Scientist: The target is the HSR domain of interferon-induced protein 75 from Mus caroli, and the binder is an antibody Fv.

Target sequence: MFTLTKALEKALLQHFIYMKVNIAYAINKSFPFFETLRDNSFITERMYKESLEACQNLVPLSKVVHNILTSLEQTFQPSVLLTLFSQVNLREYPSLVAIFRSFRNVGY

Starting Fv: VH: QVQLQESGPGLVKPSQTLSLTCSFSGFSLSFKSEYVGWIRQPSGKGLEWLAHILWKDNKIYNPSLKSRLTISKDTSKNQVSLKITSVTAADTAVYFCARENGDTGALGSWGQGTLVTVSS VL: DIQMTQSTSSLSASVGDRVTITCRASQSVGYMLNWYQQKPGKAVKLLIYWANDLQSGVPSRFSGSGSGTDYTLTISSLQQEDFATYFCQQELLLPLTFGQGTKLEIK

This is the structural model for those sequences.
């Protein structure tokens, strides 16, 4: 179980907001970004299906990802960072590694 | 090829300030996303992370030691320095500097270490 | 802080043996677990990152496994040069923390 102070949770949210565009550009292919979020219940099945449909309808991937990140911001749970920076995502999206390392520094 | 080497005083008296220098080659702290850190190992004990400094000069310290630590860099000389104030026998250790891999976050390149003994 | 525990401080083994070293975290580290090899007077060497990814240049006899709180380093056929101390380390949260080490000695 992951336990945080209120001050650290606020700092993590502020850094998440700051980094949303950078995260969106790091997600350069749809799989497995949306699937890891859905499988860990951070997005609903409806949000998942709508996101895949948007990509199929040629909405730019980074825009679809940014919309999902904006939804995650509104209900921000710091545990979403464990899914976002999971092993599979870090392997599949190398540009996320620098962003993960920046989150590690929050509060220090 | 990345190489790091520590230098230090060998022997320091209690209450004095310990000063360490890490000289490195094969990368520069002017390069984006480069981190250099300090880790120590007391005799017969595990490793303890002390601090790291980022290419942007952000300085990140282990909270348990933060009040006694100062990390700094000289990018033109490819050097990172660490000072530890008010040393005691508990600060006796081998001190390592290391580069954190930008593609993984793991400590991929280490120096050989330098022994510092705190003794009266 | 995340505590890393290597319950075995010393192991004795012979060349050719399969060796397993364990590491436990006080909370889940989400595969953000690294393994290092230390020999006296030499630079520490990264072996495994992200629980089970082999660092470039490391022999394939080294492998990692585990998830959550429990992680394992395996050497499938021990070589003379593998006698060393092995440390686990979590990279999920600061402060970065290490296991106490497991010294692998000649039997």
């Amino acid at each position: 179980m992951f336990t945080l102070t209120k001050a650290l949770e606020k700092a993590l949210l502020q850094h998440f907001i700051y980094m949303k565009v950078n995260i969106a550009y790091a997600i350069n292919k749809s799989f497995p970004f949306f699937e890891t979020l859905r499988d860990n219940s951070f997005i609903t099945e409806r949000m998942y299906k709508e996101s895949l449909e948007a990509c199929q309808n040629l909405v730019p991937l980074s825009k679809v990802v940014h919309n999902i990140l904006t939804s995650l911001e509104q209900t921000f749970q710091p545990s979403v960072l464990l899914t976002l920076f999971s092993q599979v995502n870090l392997r599949e999206y190398p540009s996320l590694v620098a962003i993960f390392r920046s989150f590690r520094n929050v509060g220090y | 090829q990345v190489q790091l080497q520590e230098s230090g005083p060998g022997l320091v008296k209690p209450s004095q300030t310990l000063s360490l220098t890490c000289s490195f080659s094969g990368f520069s702290l002017s390069f984006k996303s480069e981190y250099v850190g300090w880790i120590r190992q007391p005799s017969g004990k595990g490793l303890e992370w002390l601090a790291h400094i980022l290419w942007k000069d952000n300085k990140i310290y282990n909270p348990s030691l933060k009040s006694r630590l100062t990390i700094s860099k000289d990018t033109s000389k490819n050097q990172v320095s660490l000072k530890i104030t008010s040393v005691t026998a508990a600060d006796t250790a081998v001190y390592f500097c290391a580069r954190e891999n930008g593609d993984t976050g793991a400590l991929g390149s280490w120096g050989q270490g330098t022994l510092v003994t705190v003794s009266s | 802080d995340i505590q890393m525990t290597q319950s075995t401080s010393s192991l004795s083994a012979s060349v050719g043996d399969r060796v397993t070293i364990t590491c436990r975290a006080s909370q889940s580290v989400g595969y953000m677990l690294n393994w290092y090899q230390q020999k006296p007077g030499k630079a520490v060497k990264l072996l495994i990152y992200w629980a089970n990814d082999l660092q470039s240049g490391v022999p394939s006899r080294f492998s990692g496994s585990g998830s959550g709180t429990d992680y394992t380093l395996t050497i499938s056929s021990l070589q003379q040069e593998d006698f060393a101390t092995y440390f686990c380390q979590q990279e999920l949260l600061l402060p970065l923390t290490f296991g106490q080490g497991t010294k692998l000695e000649i039997k």

Where is the site?

Colleague: It is a mostly helical surface running from L82 to Y108, where hydrophobic and polar side chains mix with the arginines R91, R101 and R104. Target residues have no prefix, while H: and L: mark the binder's heavy and light chains, each numbered sequentially. Every structure and binding effect here is predicted by computation, not measured.

Scientist: If H:L54H+H:K59Y+H:G105D were made, would binding suffer?

Colleague: Yes, predicted binding suffers badly, so the start remains our reference. In CDR-H2, H:L54 only grazes N105 and H:K59 has no steady partner, while H:G105 in CDR-H3 skims V97, R101 and R104. The variant has no reliable pose, so contacts cannot explain the loss.

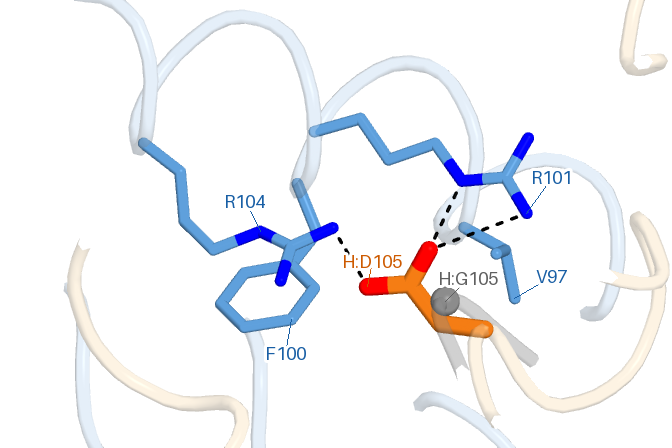
H:G105D near V97, F100, R101 and R104, with the old residue gray, the new one orange and target residues blue. Each close-up shows one of several predicted models, with close polar atoms joined by dashes; the text goes by what most predictions agree on, which may be fewer bonds.

Scientist: Suppose H:G102P+H:G105S were present. Would this be a poorer binder?

Colleague: No, a better one by prediction, and it becomes the reference. Within CDR-H3, H:S105 rests against F100 and R101, while H:P102 only brushes V97 and R101, as glycine does. H:E100 gains a backbone hydrogen bond to R101, though H:Y35 and H:H52 each lose a hydrogen bond. Proline may stiffen the loop, but this step separates neither substitution's effect.

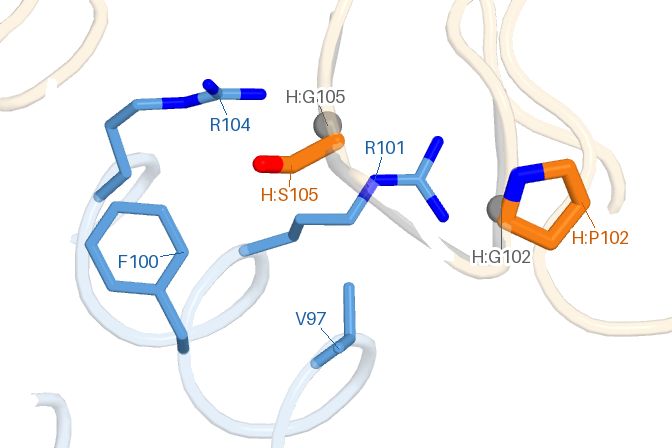
H:G105S and H:G102P beside V97, F100, R101 and R104.

Scientist: What is the net effect of adding H:S33N+H:S105G+L:Y31N?

Colleague: A net gain in predicted binding, so all three carry forward. In CDR-L1, L:N31 keeps tyrosine's packing against Q87 and adds a hydrogen bond, a natural pairing of amides. H:N33 in CDR-H1 retains the backbone bond to R101. Restoring H:G105 gives up serine's packing, while H:Y35 regains its bond to the R101 backbone. The Q87 bond may help, but the credit belongs to the set.

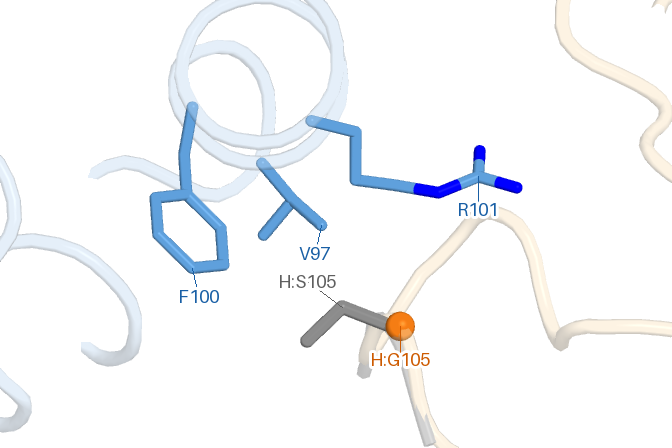
H:S105G with V97, F100 and R101.

Scientist: Would the H:N33G+H:T104S+L:N52D variant lose grip?

Colleague: No, its modelled grip stays about the same, and the reference stands. L:D52 in CDR-L2 still bonds to Q87 and trades a hydrogen bond with R91 for a salt bridge. H:G33 keeps the backbone bond to R101, which needs no side chain, and H:S104 stays marginal beside V97. L:Q27 picks up M1 and F2 while L:W50 loses packing against Q87, so gains and losses may cancel.

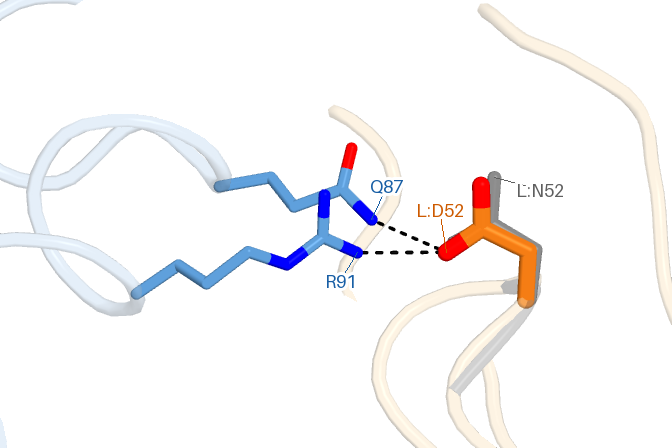
L:N52D with Q87 and R91.

Scientist: If H:I60Y+H:P102F were made, would binding suffer?

Colleague: No, it is predicted to hold steady, and neither is kept. Tyrosine covers N105 and Y108 just as H:I60 does in CDR-H2, and H:F102 hardly reaches V97 and R101 despite its size. Both positions seem to have room for a ring.

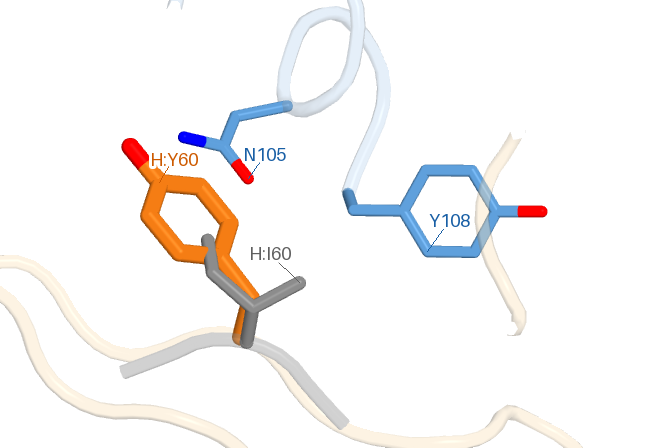
H:I60Y against N105 and Y108.

Scientist: Suppose H:N101W+L:L96D were present. Would the binder be poorer?

Colleague: Yes, a poorer one in the predictions. In CDR-L3, L:L96 lies against R104, and aspartate replaces that packing with a salt bridge. H:W101 in CDR-H3 remains at the fringe of R101. Meanwhile H:E100 stops packing against R101, and L:N31 loses its hydrogen bond to Q87. A new charge pair apparently need not repay what is disturbed around it.

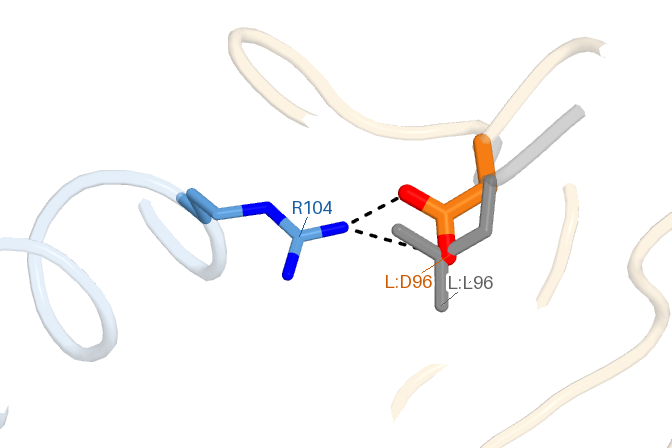
L:L96D beside R104.

Scientist: What is the net effect of L:G30Q+L:W50D?

Colleague: A large net loss in computed binding. In the reference, L:G30 scarcely meets Q87, but L:W50 in CDR-L2 spreads across Q87, L90, R91 and V97 and makes a backbone hydrogen bond to Q87. A small charged group would be a poor replacement for that broad ring. This is only an inference, since two residues change and the variant's pose is uncertain.

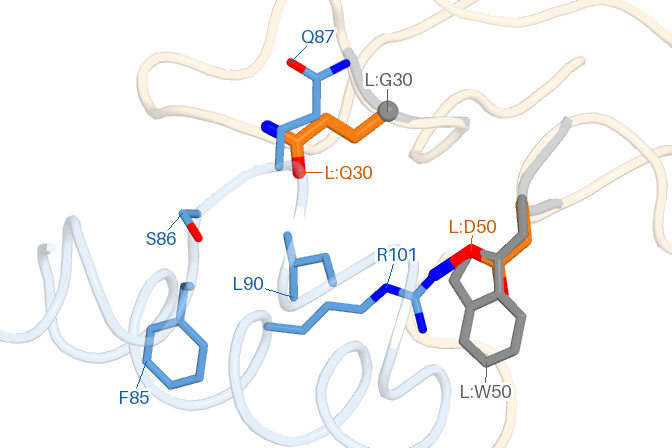
L:W50D and L:G30Q with F85, S86, Q87, L90 and R101, the old binder overlaid on the new pose.

Scientist: Would H:Y35W+H:E100W+L:W50N lose grip?

Colleague: Yes, its predicted grip loosens greatly, and the pose changes. H:Y35 in CDR-H1 normally hydrogen-bonds to N105 and the R101 backbone, whereas tryptophan just grazes N105. H:W100 in CDR-H3 still leans on R101 but cannot make glutamate's salt bridges with R101 and R104. L:N50 exchanges broad packing for a hydrogen bond to R101. With all three altered, none can take the blame alone.

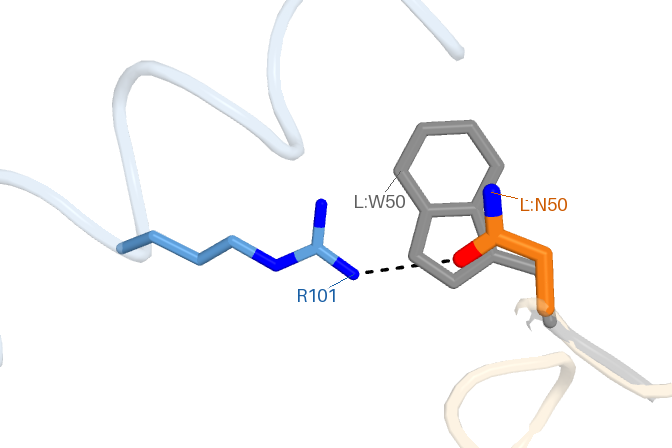
L:W50N with R101, the old binder overlaid on the new pose.

Scientist: If H:I60Y+H:D103V were made, would binding suffer?

Colleague: Yes, it is expected to suffer. H:Y60 again covers N105 and Y108, and H:V103 in CDR-H3 is as peripheral to V97 as the aspartate. Farther off, L:N31 and L:M32 lose hold of Q87. Since H:I60Y also appears in a neutral step, suspicion falls on H:D103V, perhaps for removing negative charge near a basic surface. Its own contacts offer no explanation.

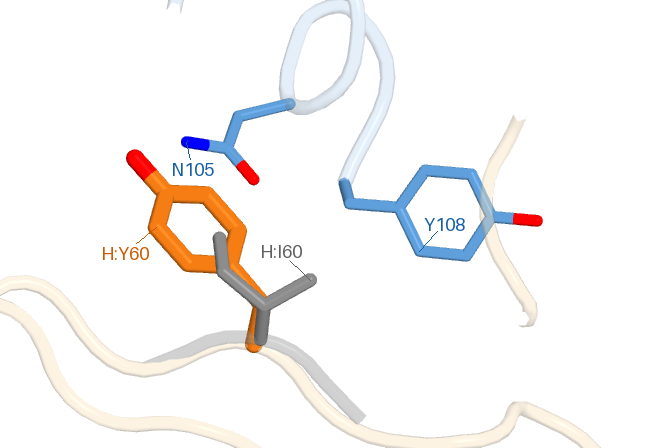
H:I60Y with N105 and Y108.

Scientist: Suppose H:Y35D+L:L94I were present. Would that make a poorer binder?

Colleague: Yes, a poorer one as modelled. H:D35 forms a salt bridge with R101 but forfeits tyrosine's packing and hydrogen bonds. In CDR-L3, L:I94 still sits against R104 and Y108 but lacks leucine's backbone bond to Y108. L:N31 and L:M32 also release Q87. Matching the arginine's charge seems insufficient to offset all this.

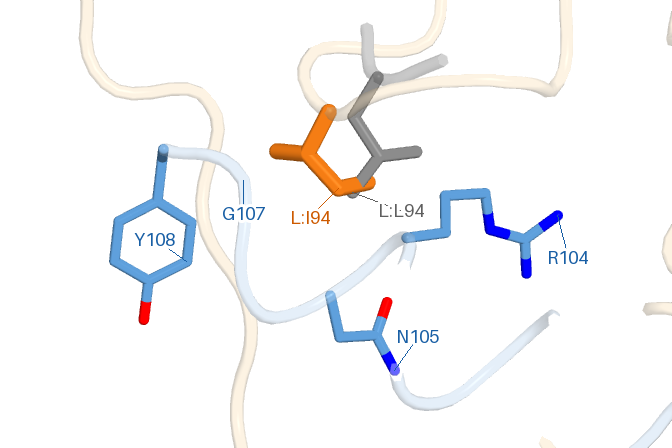
L:L94I among R104, N105, G107 and Y108.

Scientist: What is the net effect of H:P102D+L:N31H?

Colleague: Essentially none is predicted, so the reference is unchanged. H:D102 stays at the edge of V97 and R101. L:H31 packs against Q87 without asparagine's hydrogen bond, while L:S28 and L:L93 gain contact with F2 and M1, respectively. Neither the proline nor that bond looks indispensable.

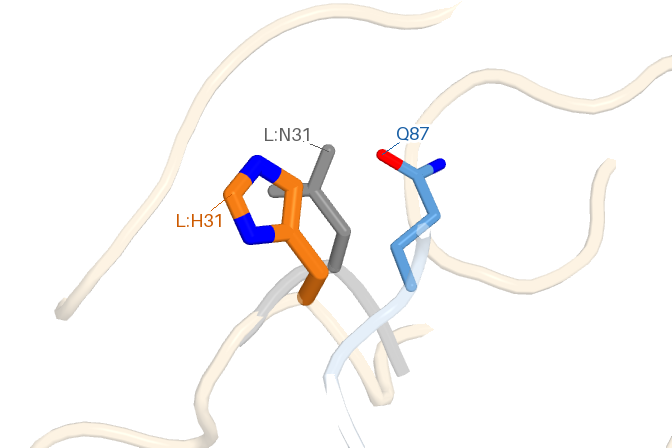
L:N31H beside Q87.

Scientist: Would H:Y35W+L:N31Q+L:L94Q lose grip?

Colleague: Yes, its computed grip loosens. L:Q94 keeps leucine's contacts and adds hydrogen bonds to N105 and the R104 backbone. However, H:W35 meets R101 and N105 without hydrogen bonding, and L:Q31 does likewise at Q87. H:I60 also slips off Y108, and L:L96 off R104. Every variant replacing H:Y35 fares worse, suggesting that its ring and hydroxyl suit this spot, although it never changes alone.

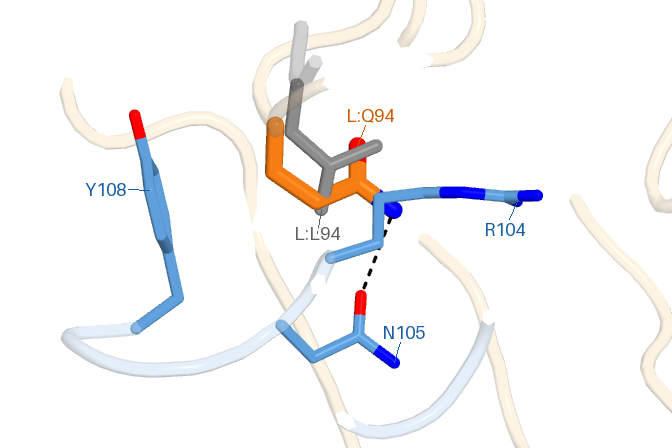
L:L94Q with R104, N105 and Y108.

Scientist: If L:G30N were made, would binding suffer?

Colleague: No, predicted binding actually improves, and this becomes the reference. The CDR-L1 glycine only skims Q87, whereas asparagine nestles against L82 and hydrogen-bonds to its backbone. This lone substitution earns the credit, probably because a short amide adds a foothold at the site's edge. The gain comes even though H:Y35 loses its bond to the R101 backbone.

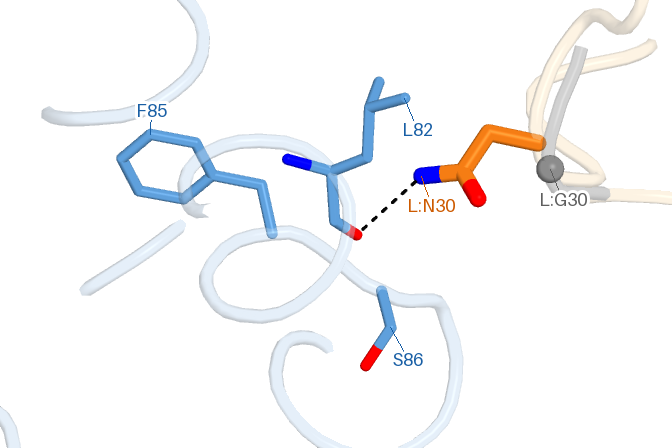
L:G30N with L82, F85 and S86.

Scientist: Suppose H:D103L+H:G105D+L:L93Y were present. Would the binder be poorer?

Colleague: Yes, it is predicted to be poorer. H:D105 forms salt bridges with R101 and R104, which glycine hardly contacts. H:L103 stays marginal at V97, and L:Y93 in CDR-L3 meets F2 as leucine does. But H:E100 loses packing against R101, L:M32 leaves F100, and L:N52 drops its bond to R91. The new aspartate may unsettle its neighbors, or losing H:D103 may be the cost.

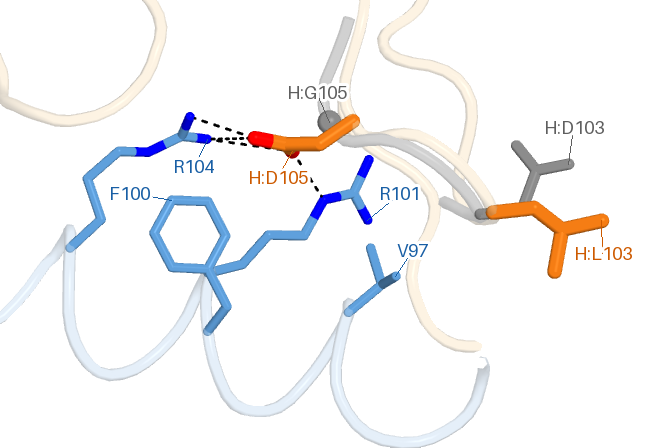
H:G105D and H:D103L near V97, F100, R101 and R104.

Scientist: What is the net effect of H:H52K?

Colleague: A net loss in modelled binding. The CDR-H2 histidine lightly contacts R104 and N105. Lysine hydrogen-bonds to N105 but brings positive charge close to R104, so repulsion is the likely cause. H:E100 packing against R101 and some CDR-L1 contacts with Q87 disappear too.

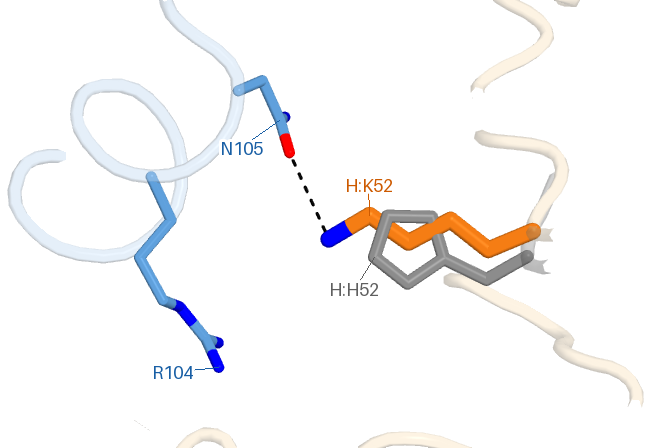
H:H52K beside R104 and N105.

Scientist: Would L:Q27R+L:E91W lose grip?

Colleague: Yes, its predicted grip loosens sharply. L:Q27 in CDR-L1 rests on M1, while arginine finds no stable partner. In CDR-L3, L:W91 gains packing against V97 and F100 and keeps the backbone bond to R104, but loses glutamate's salt bridge to it. H:E100 loses its R104 bridge as well, and L:N30 its bond to L82. Leaving R104 without those acids plausibly outweighs the added hydrophobic contact.

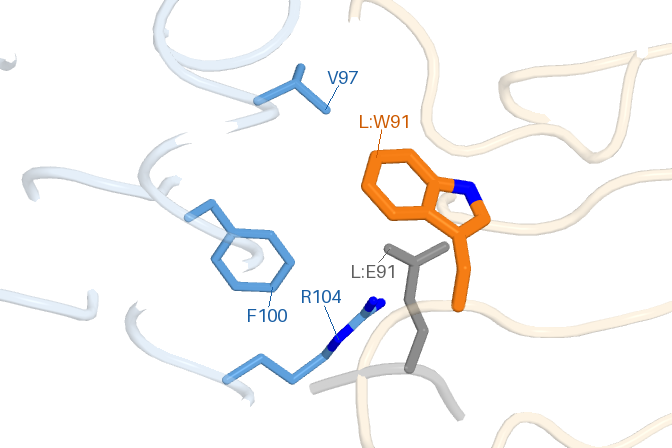
L:E91W with V97, F100 and R104.

Scientist: Which design ranks highest overall?

Colleague: The one carrying H:S33N+H:G102P+L:G30N+L:Y31N. It is predicted to bind far better than the start, with a confidently modelled interface.

Its sequence is: VH: QVQLQESGPGLVKPSQTLSLTCSFSGFSLSFKNEYVGWIRQPSGKGLEWLAHILWKDNKIYNPSLKSRLTISKDTSKNQVSLKITSVTAADTAVYFCARENPDTGALGSWGQGTLVTVSS VL: DIQMTQSTSSLSASVGDRVTITCRASQSVNNMLNWYQQKPGKAVKLLIYWANDLQSGVPSRFSGSGSGTDYTLTISSLQQEDFATYFCQQELLLPLTFGQGTKLEIK

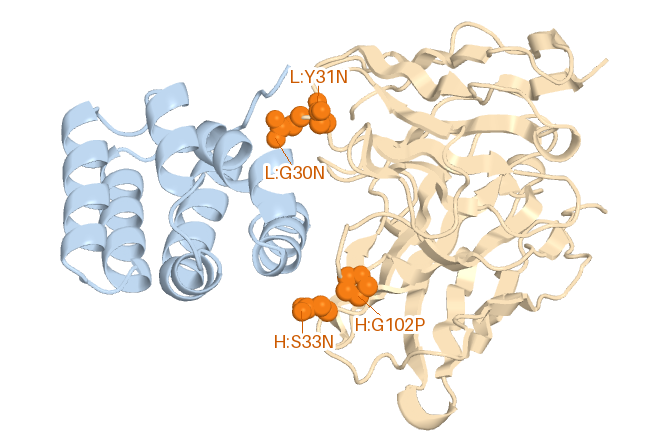
The whole final complex, with the target pale blue, the binder pale orange and side chains that differ from the start as orange spheres.

Scientist: So what does this target want from a binder?

Colleague: The predictions favor acids at H:E100, facing R101 and R104, and at L:E91, facing R104. Around them they favor a hydrogen-bonding ring at H:Y35 for R101 and N105, a broad aromatic at L:W50 over L90, R91 and V97, and leucines at L:L94 and L:L96 along R104. Short amides suit L:N30 and L:N31, beside L82 and Q87, with the clearest evidence for L:N30. H:P102 appears tolerant of other side chains.

They disfavor positive charge near R104, tryptophan in place of either glutamate, and trading established packing for an extra salt bridge. Hydrophobic replacements for H:D103 and aspartate at H:G105 also look unpromising, though most of these preferences are inferred from substitutions made together.